The target was sulfurtransferase complex subunit TusB from Halobacteria.

Target sequence: MLYLIDEPMADIGLRTAAGDPEAVVVLLQDGVYLTPEIDADLYAVEKDVAVRGVDLPTEIESVSYDAVVELIVENEVKNFA

Starting nanobody, numbered sequentially along the chain: QVQLVESGGGLVQPGGSLRLSCAASGSRHRPRLMGWYRQAPGEQRESVASMYQGGSTNYADSVKGRFTISRDNAKNTVALQMNSLKPEDTAVYYCHAENLAGSSNIHYWGQGTQVTVSS

The two are predicted to dock like this:
Amino acid sequence: MLYLIDEPMADIGLRTAAGDPEAVVVLLQDGVYLTPEIDADLYAVEKDVAVRGVDLPTEIESVSYDAVVELIVENEVKNFA
Amino acid sequence: QVQLVESGGGLVQPGGSLRLSCAASGSRHRPRLMGWYRQAPGEQRESVASMYQGGSTNYADSVKGRFTISRDNAKNTVALQMNSLKPEDTAVYYCHAENLAGSSNIHYWGQGTQVTVSS
Repeated sequence: MLYLIDEPMADIGLRTAAGDPEAVVVLLQDGVYLTPEIDADLYAVEKDVAVRGVDLPTEIESVSYDAVVELIVENEVKNFA
Repeated sequence: QVQLVESGGGLVQPGGSLRLSCAASGSRHRPRLMGWYRQAPGEQRESVASMYQGGSTNYADSVKGRFTISRDNAKNTVALQMNSLKPEDTAVYYCHAENLAGSSNIHYWGQGTQVTVSS
């Protein structure tokens, strides 16, 4: 399951993702400020990271919006953004 | 550095079956896509079957109904069950994986395993 996470709904979104052993999480917009401590594959949108000046931890991979679109097409999506 | 380790190739008679297996190691994230390509002598490498992490599959028209791809995301493994094999399936089969990094898809390849279908 792909989880799109922005800050306003992040608590619900990340709690939902934590219950999914195959969770893929994309942090976008203000969600890139978060440092989730869940067992999931974590991505952050590189443009949102860059404009906010965020230093991503090593475990979060930076990805483009084009890569996010590919993930959306390839996965079942839950939107919390 | 991602490594792909293949197994299961060999010699089989027409109409027979083989199961290929591949394990991915060294990846921080589960591969977005895992699958199989094949290359016969003098031919270009072609996609055989692929499976996204989300479970969506693609098959080459020439193998539909005969081959089944499966994936264990917890173990980062992909398998190809090949039934009703034909001489035209003879090729080197390569395990393939893709990870995302920035705006790029990063491709990883196994060393290949020979499948020979002959009487």

All structures and binding outcomes here were computed by a structure prediction model, and none was measured experimentally.

## Variant 1: positions 29 and 32

Two mutations were made in the binder's CDR1, H to W at position 29 and R to V at position 32. Neither old residue had known contacts, because the starting design, the first parent, could not be placed reliably on the target. Predicted binding was weaker. The variant's placement was also uncertain, leaving no contacts to explain why.

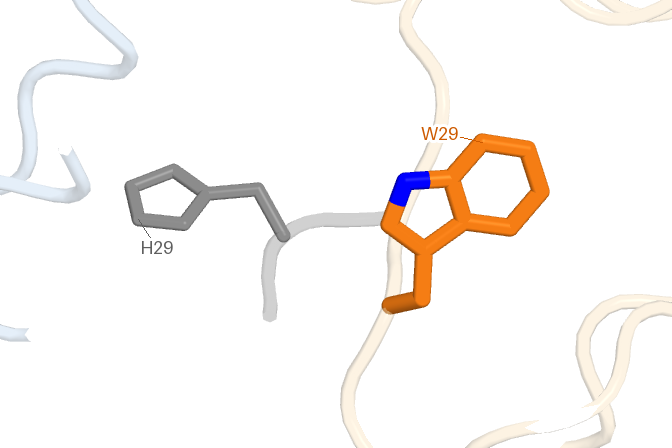
H to W at position 29, with the old binder overlaid on the new pose, the old side chain gray and the new orange; target residues, blue in these close-ups, were too distant to draw. Only one of the repeated predictions is pictured each time, with dashes for its possible hydrogen bonds; the text goes by what most predictions agree on, which may be fewer bonds.

## Variant 2: position 29

The binder's H29, with no established partners, was next mutated alone, H to Y. This variant came out behind in the prediction. Again, no dependable pose emerged to suggest a reason.

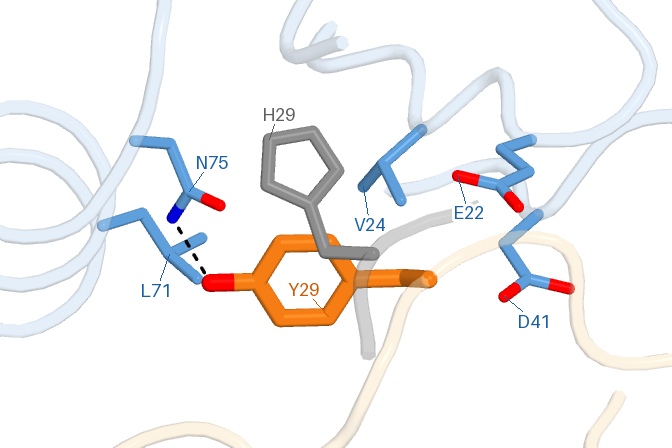
H to Y at position 29, the old binder overlaid on the new pose, with target E22, V24, D41, L71 and N75.

## Variant 3: positions 28 and 102

R to P at position 28 in CDR1 was paired with G to Y at position 102 in CDR3, neither site having defined contacts. The result was expected to be a weaker binder. Its position on the target remained unresolved, so the starting design stayed the parent.

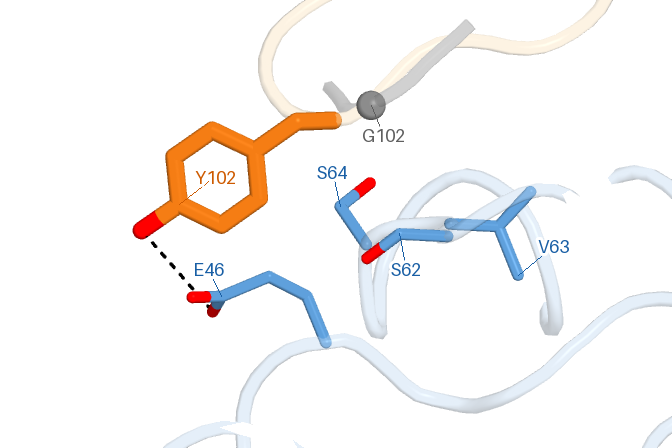
G to Y at position 102, with target E46, S62, V63 and S64.

## Variant 4: positions 32, 101 and 102

This variant combined R to F at position 32, A to S at position 101 and G to N at position 102, all without known partners. Predicted binding was far stronger, and it became the parent.

A well-defined interface appeared. The binder's F32 lay against the target's helical E70, L71 and E74. In CDR3, N102 rested on target E46, S62 and V63, and backbone hydrogen bonds joined S101 to target S64 and N102 to target S62. Plausibly the ring supplied a nonpolar anchor while CDR3 paired with the edge of a strand, but no single mutation could be credited.

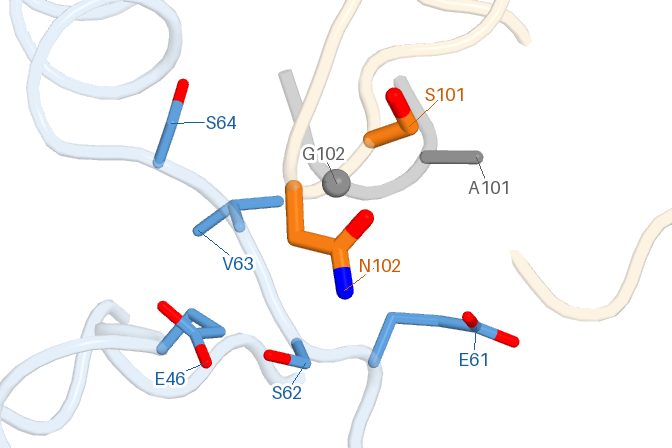
G to N at position 102 and A to S at position 101, with target E46 and E61 through S64.

## Variant 5: positions 29 and 103

The mutations were H to F at position 29 and S to D at position 103. H29 had lain against target D41, L42, Y43 and E61 and hydrogen-bonded to the L42 backbone; S103 had only grazed target S64. The variant came out behind in the prediction.

F29 kept those neighbours without the hydrogen bond, D103 remained peripheral, and the binder's R28 stopped resting on target T58. The larger ring may have shifted CDR1, or the added negative charge may have suited this acidic target poorly.

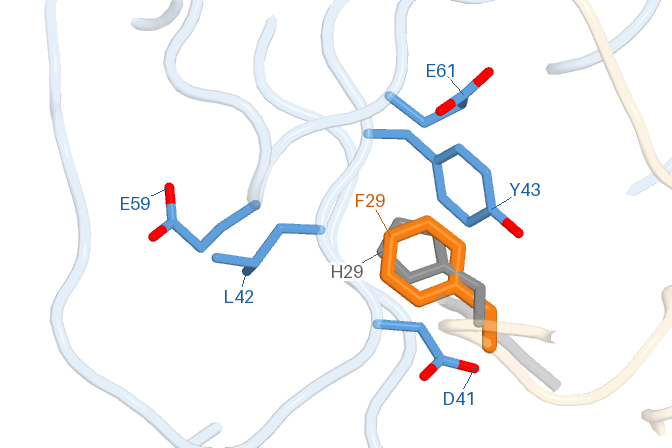
H to F at position 29, with target D41, L42, Y43, E59 and E61.

## Variant 6: position 29

H to K at position 29 again replaced the ring that sat on target D41, L42, Y43 and E61. Predicted binding was weaker.

K29 retained that packing and hydrogen-bonded to the backbones of target L42 and E59. However, the binder's R28 lost its hold on target T58, and N102 no longer nestled against target S62. The long side chain probably disturbed its neighbours, showing how a local gain can cost contacts elsewhere.

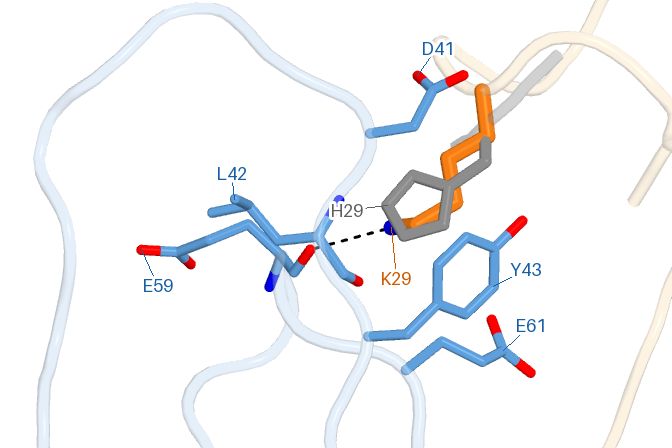
H to K at position 29, with target D41, L42, Y43, E59 and E61.

## Variant 7: positions 29, 32 and 53

H to K at position 29 was joined by F to K at position 32 and Q to L at position 53 in CDR2. H29 had contacted the target's D41–Y43 strand and F32 its helix, while Q53 had brushed target V24, D41, L71 and N75. This variant was expected to be a much weaker binder, and its placement became unreliable. Losing the aromatic ring beside target L71 was a plausible contributor.

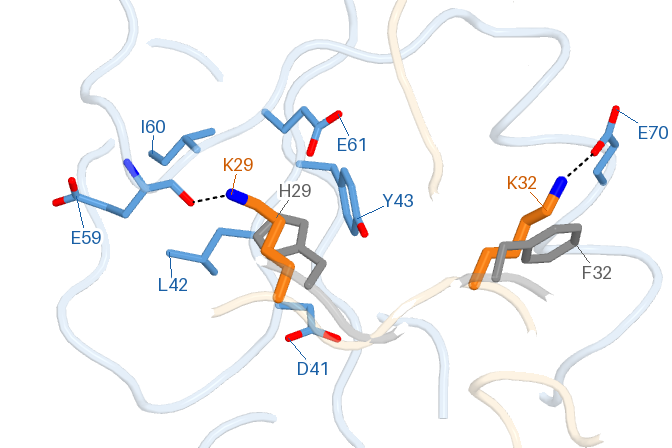
H to K at position 29 and F to K at position 32, with target residues including D41, Y43, E61 and E70.

## Variant 8: positions 28, 30 and 102

The mutations were R to N at position 28, R to M at position 30 and N to S at position 102. R28 had contacted target T58 and E59 and formed a salt bridge with E61. R30 had bridged to target D41 and bonded to the E22 backbone, and N102 had lain along target S62 and V63. Predicted binding was far weaker, with no trustworthy pose. Removing both positive charges probably hurt against these carboxylates.

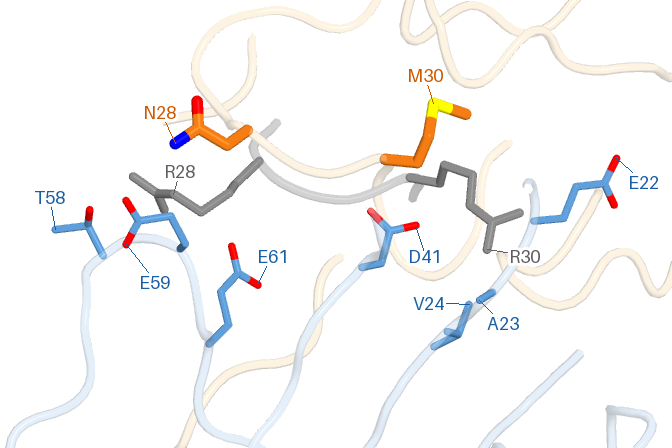
R to M at position 30 and R to N at position 28, with target residues including E22, D41, T58 and E61.

## Variant 9: position 53

Q to F at position 53 replaced a residue in light contact with target V24, D41, L71 and N75. The variant came out far behind in the prediction. F53 did settle against target V24 and L71, so the contacts alone did not explain the loss. Perhaps a nonpolar ring fitted badly so close to the polar D41 and N75.

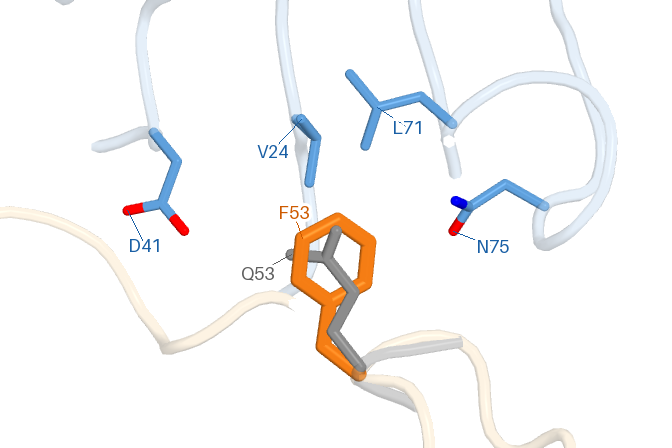
Q to F at position 53, with target V24, D41, L71 and N75.

## Variant 10: positions 102 and 105

CDR3 received N to L at position 102 and N to P at position 105. N102 had paired with the target's S62 backbone, and N105 had hydrogen-bonded to target E70. A much weaker binder was expected, and the model could no longer place it with confidence. Proline cannot donate a hydrogen bond and may have bent the loop, although leucine could also have been responsible.

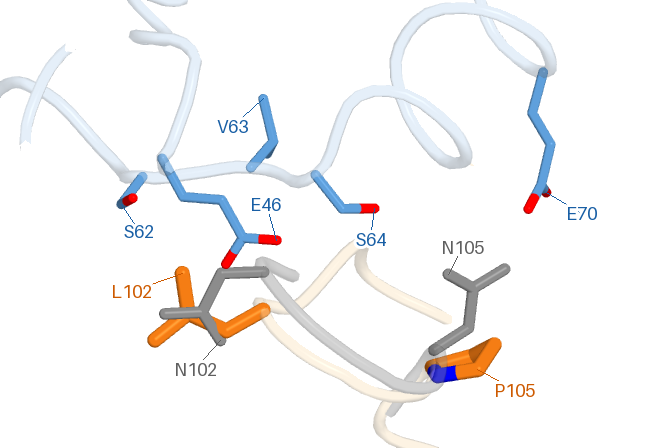
N to L at position 102 and N to P at position 105, with target E46, S62, V63, S64 and E70.

## Variant 11: positions 29, 30 and 52

This variant carried H to F at position 29, R to K at position 30 and Y to Q at position 52. The old residues had touched, respectively, the target's D41–Y43 strand, its E22 and D41, and its E74. Predicted binding was far weaker. Without a reliable pose, the loss could not be assigned to any one mutation.

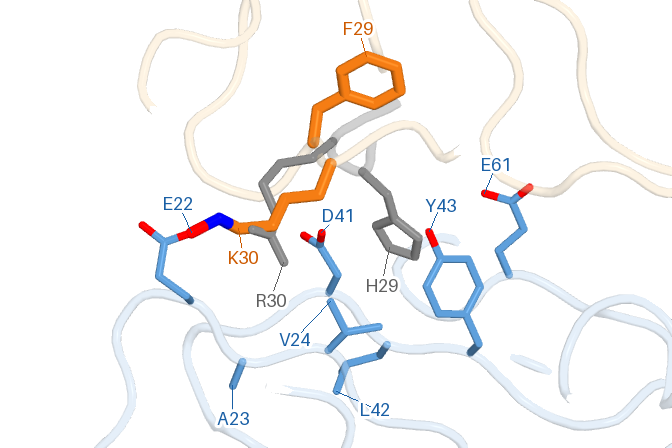
H to F at position 29 and R to K at position 30, with target residues including E22, D41, Y43 and E61.

## Variant 12: positions 54, 56 and 103

G to H at position 54 and S to W at position 56 were combined with S to Q at position 103. G54 had skimmed target E74 and N75, S56 had hydrogen-bonded to E74, and S103 had sat beside target S64. The variant fell far behind in the prediction and had no settled placement. Bulky side chains may have kept CDR2 from approaching the end of the target's helix.

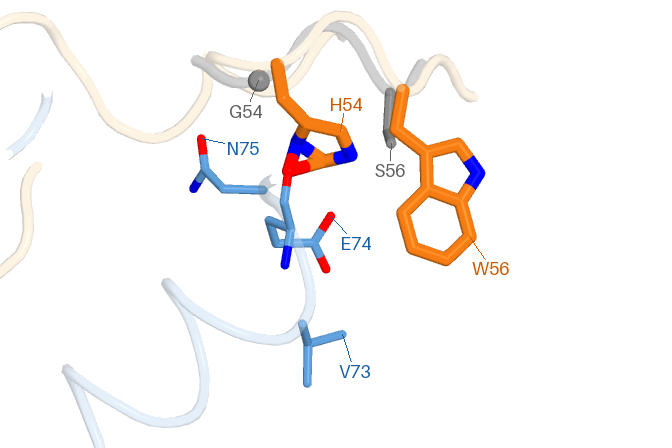
G to H at position 54 and S to W at position 56, with target V73, E74 and N75.

## Variant 13: positions 30 and 98

The mutations were R to V at position 30 and E to Y at position 98. R30 had engaged target E22 and D41, while the binder's E98 had sat near the like-charged target E70. Predicted binding was much weaker.

V30 still touched target D41 and bonded to it through the backbone, but the salt bridge and E22 contacts were gone. Y98 scarcely reached target E70. The binder's Q53 gained a hydrogen bond to target N75, while H29 and S101 lost theirs to target L42 and S64, and R28 left target E59. Losing the charge at position 30 probably outweighed any relief of repulsion.

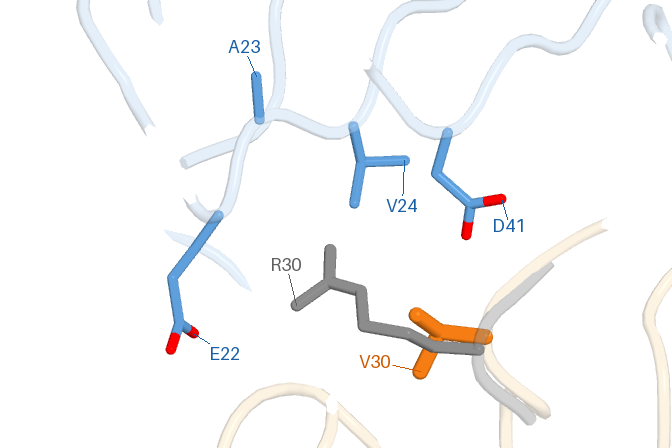
R to V at position 30, with target E22, A23, V24 and D41.

## Variant 14: position 30

R to K at position 30 was now made alone, replacing the arginine that spanned target E22 and D41. This variant was expected to be a stronger binder and became the parent.

K30 gave up target E22 but preserved the packing, backbone hydrogen bond and salt bridge with D41. The binder's Q53 also gained a hydrogen bond to target N75. The D41 charge pair thus seemed to matter more than E22, and the slimmer lysine may have let CDR2 settle.

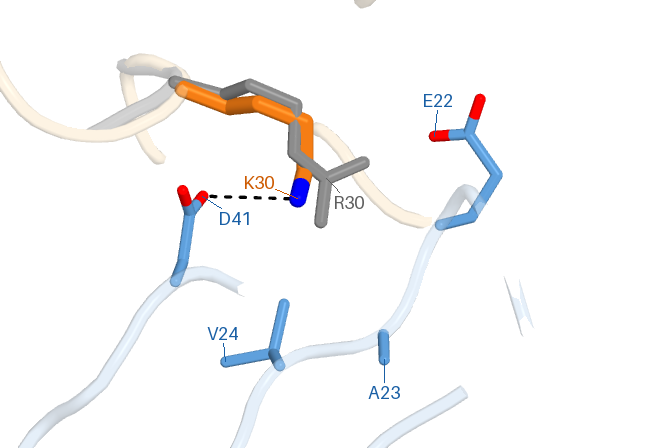
R to K at position 30, with target E22, A23, V24 and D41.

## Variant 15: position 101

S to K at position 101 altered the residue whose backbone had bonded to that of target S64. It came out far behind in the prediction.

K101 formed a salt bridge with target E61, and the binder's L100 picked up target Y43. But the S64 bond disappeared, as did Q53's bond to target N75 and N102's packing against target S62. Reaching for a charge apparently pulled CDR3 out of a more valuable backbone alignment.

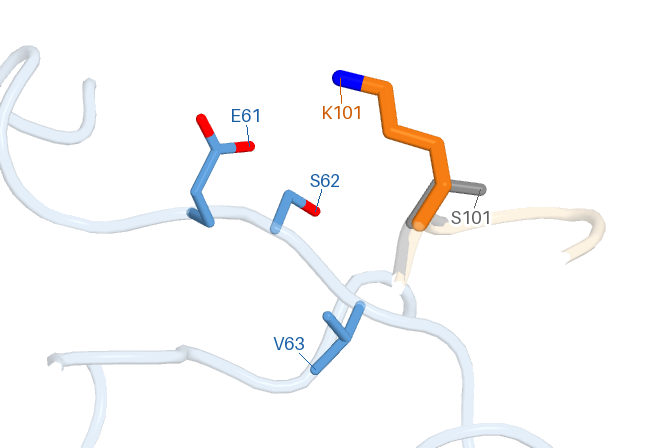
S to K at position 101, with target E61, S62 and V63.

## Variant 16: positions 32, 54 and 101

The mutations were F to L at position 32, G to P at position 54 and S to H at position 101. F32 had covered target E70, L71 and E74, G54 had bordered E74 and N75, and S101 had paired with S64. Predicted binding was far weaker, and the pose became uncertain. A smaller anchor, a stiffer CDR2 or a crowded CDR3 could each have contributed.

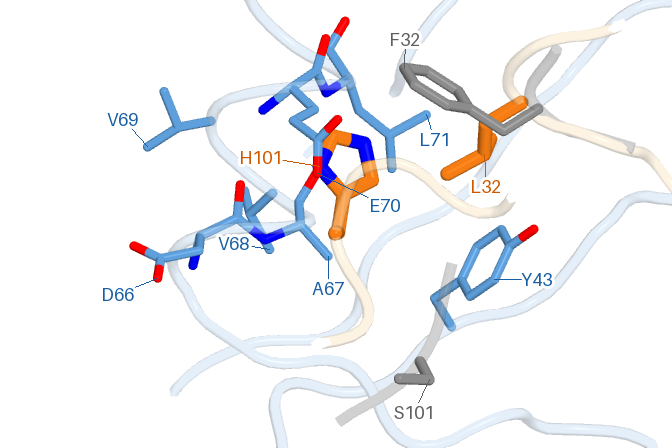
S to H at position 101 and F to L at position 32, overlaid on the parent's pose, with target Y43 and D66 through L71.

## Variant 17: positions 29 and 52

H to V at position 29 was paired with Y to K at position 52. In this parent, H29 had rested on target D41, L42 and Y43 and bonded to the L42 backbone, while Y52 had leaned on target E74. The variant came out ahead in the prediction and became the parent.

V29 contacted target D41, Y43 and E61, so the L42 hydrogen bond was evidently dispensable, and K52 stayed against E74. The binder's R28 regained a salt bridge with target E61, the backbones of G54 and G55 bonded to target E74, and E98 no longer sat close to target E70. Compact valine may have made room for R28, and lysine may have drawn CDR2 toward the acidic helix, but their effects were not separated.

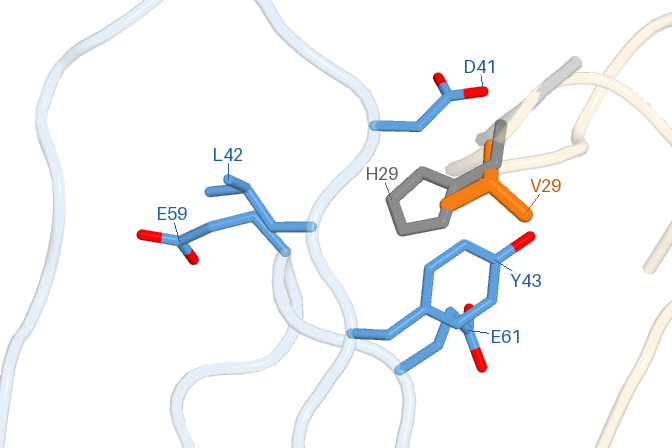
H to V at position 29, with target D41, L42, Y43, E59 and E61.

## Variant 18: positions 52 and 53

K to Y at position 52 was combined with Q to M at position 53. K52 had lain against target E74, and Q53 had hydrogen-bonded to target N75. The variant was expected to be a much weaker binder and could not be positioned reliably. Tyrosine had been tolerated in earlier parents, which cast some suspicion on methionine, a poor substitute for a hydrogen-bonding amide.

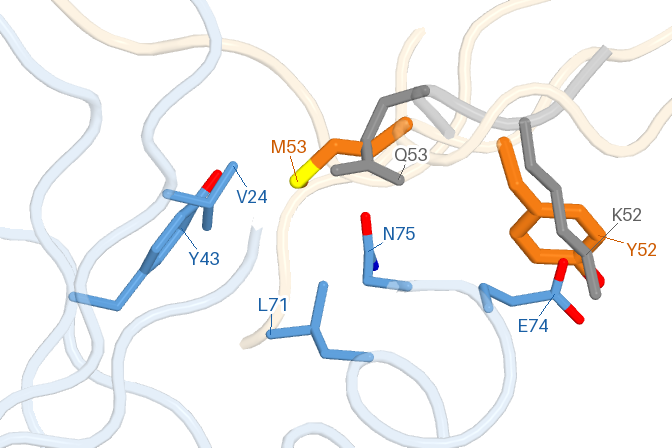
Q to M at position 53 and K to Y at position 52, with target V24, Y43, L71, E74 and N75.

## Variant 19: positions 100 and 105

The mutations were L to E at position 100 and N to F at position 105. L100 had sat against target A67 and L71, and N105 had only lightly touched target E70. Predicted binding was far weaker, with no dependable placement. Putting a carboxylate on a nonpolar patch near target E70 was the likelier cause, though it was not tested alone.

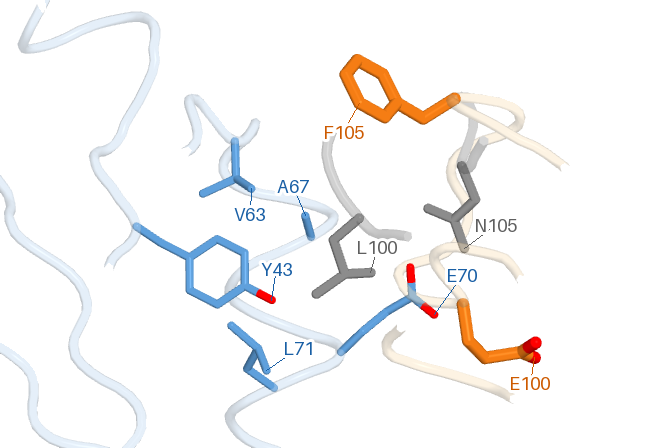
L to E at position 100 and N to F at position 105, overlaid on the parent's pose, with target Y43, V63, A67, E70 and L71.

## What the predictions favored

Variant 17 was the best design overall, with a confidently modelled interface and far stronger predicted binding than the start. It carried V29, K30, F32, K52, S101 and N102.

Final sequence: QVQLVESGGGLVQPGGSLRLSCAASGSRVKPFLMGWYRQAPGEQRESVASMKQGGSTNYADSVKGRFTISRDNAKNTVALQMNSLKPEDTAVYYCHAENLSNSSNIHYWGQGTQVTVSS

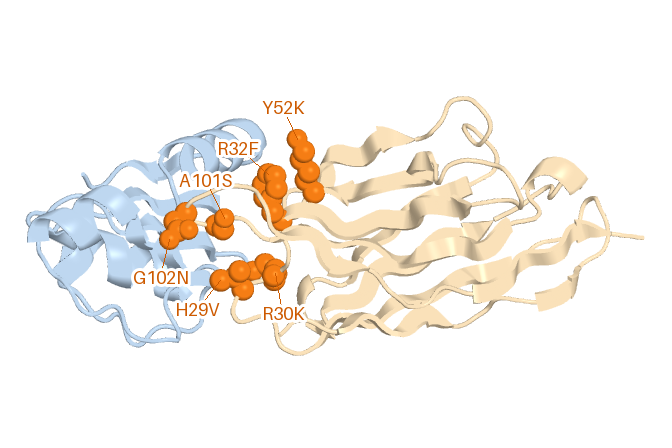
The final complex, with the target pale blue, the binder pale orange and side chains differing from the start as orange spheres.

The predictions favored a binder that met this acidic surface with well-placed positive charges and covered its nonpolar patch. In CDR1, that meant R28 at target E61, lysine at position 30 for target D41, and a compact V29 between them. The aromatic F32 and aliphatic L100 covered the target's helix around L71.

In CDR2, they favored K52 beside target E74, a polar Q53 for target N75, and small residues at positions 54 to 56 that could hydrogen-bond to E74. In CDR3, the small polar S101 and N102 paired through their backbones with target S64 and S62. Several of these preferences rested on combined mutations and were therefore tentative.

The predictions disfavored large side chains at positions 29, 54, 56 and 101, nonpolar ones at 53, acid at 100, and removal of the charges at 28 and 30. New contacts that came at the expense of the CDR3 backbone pairing or R28's hold on the target were best avoided.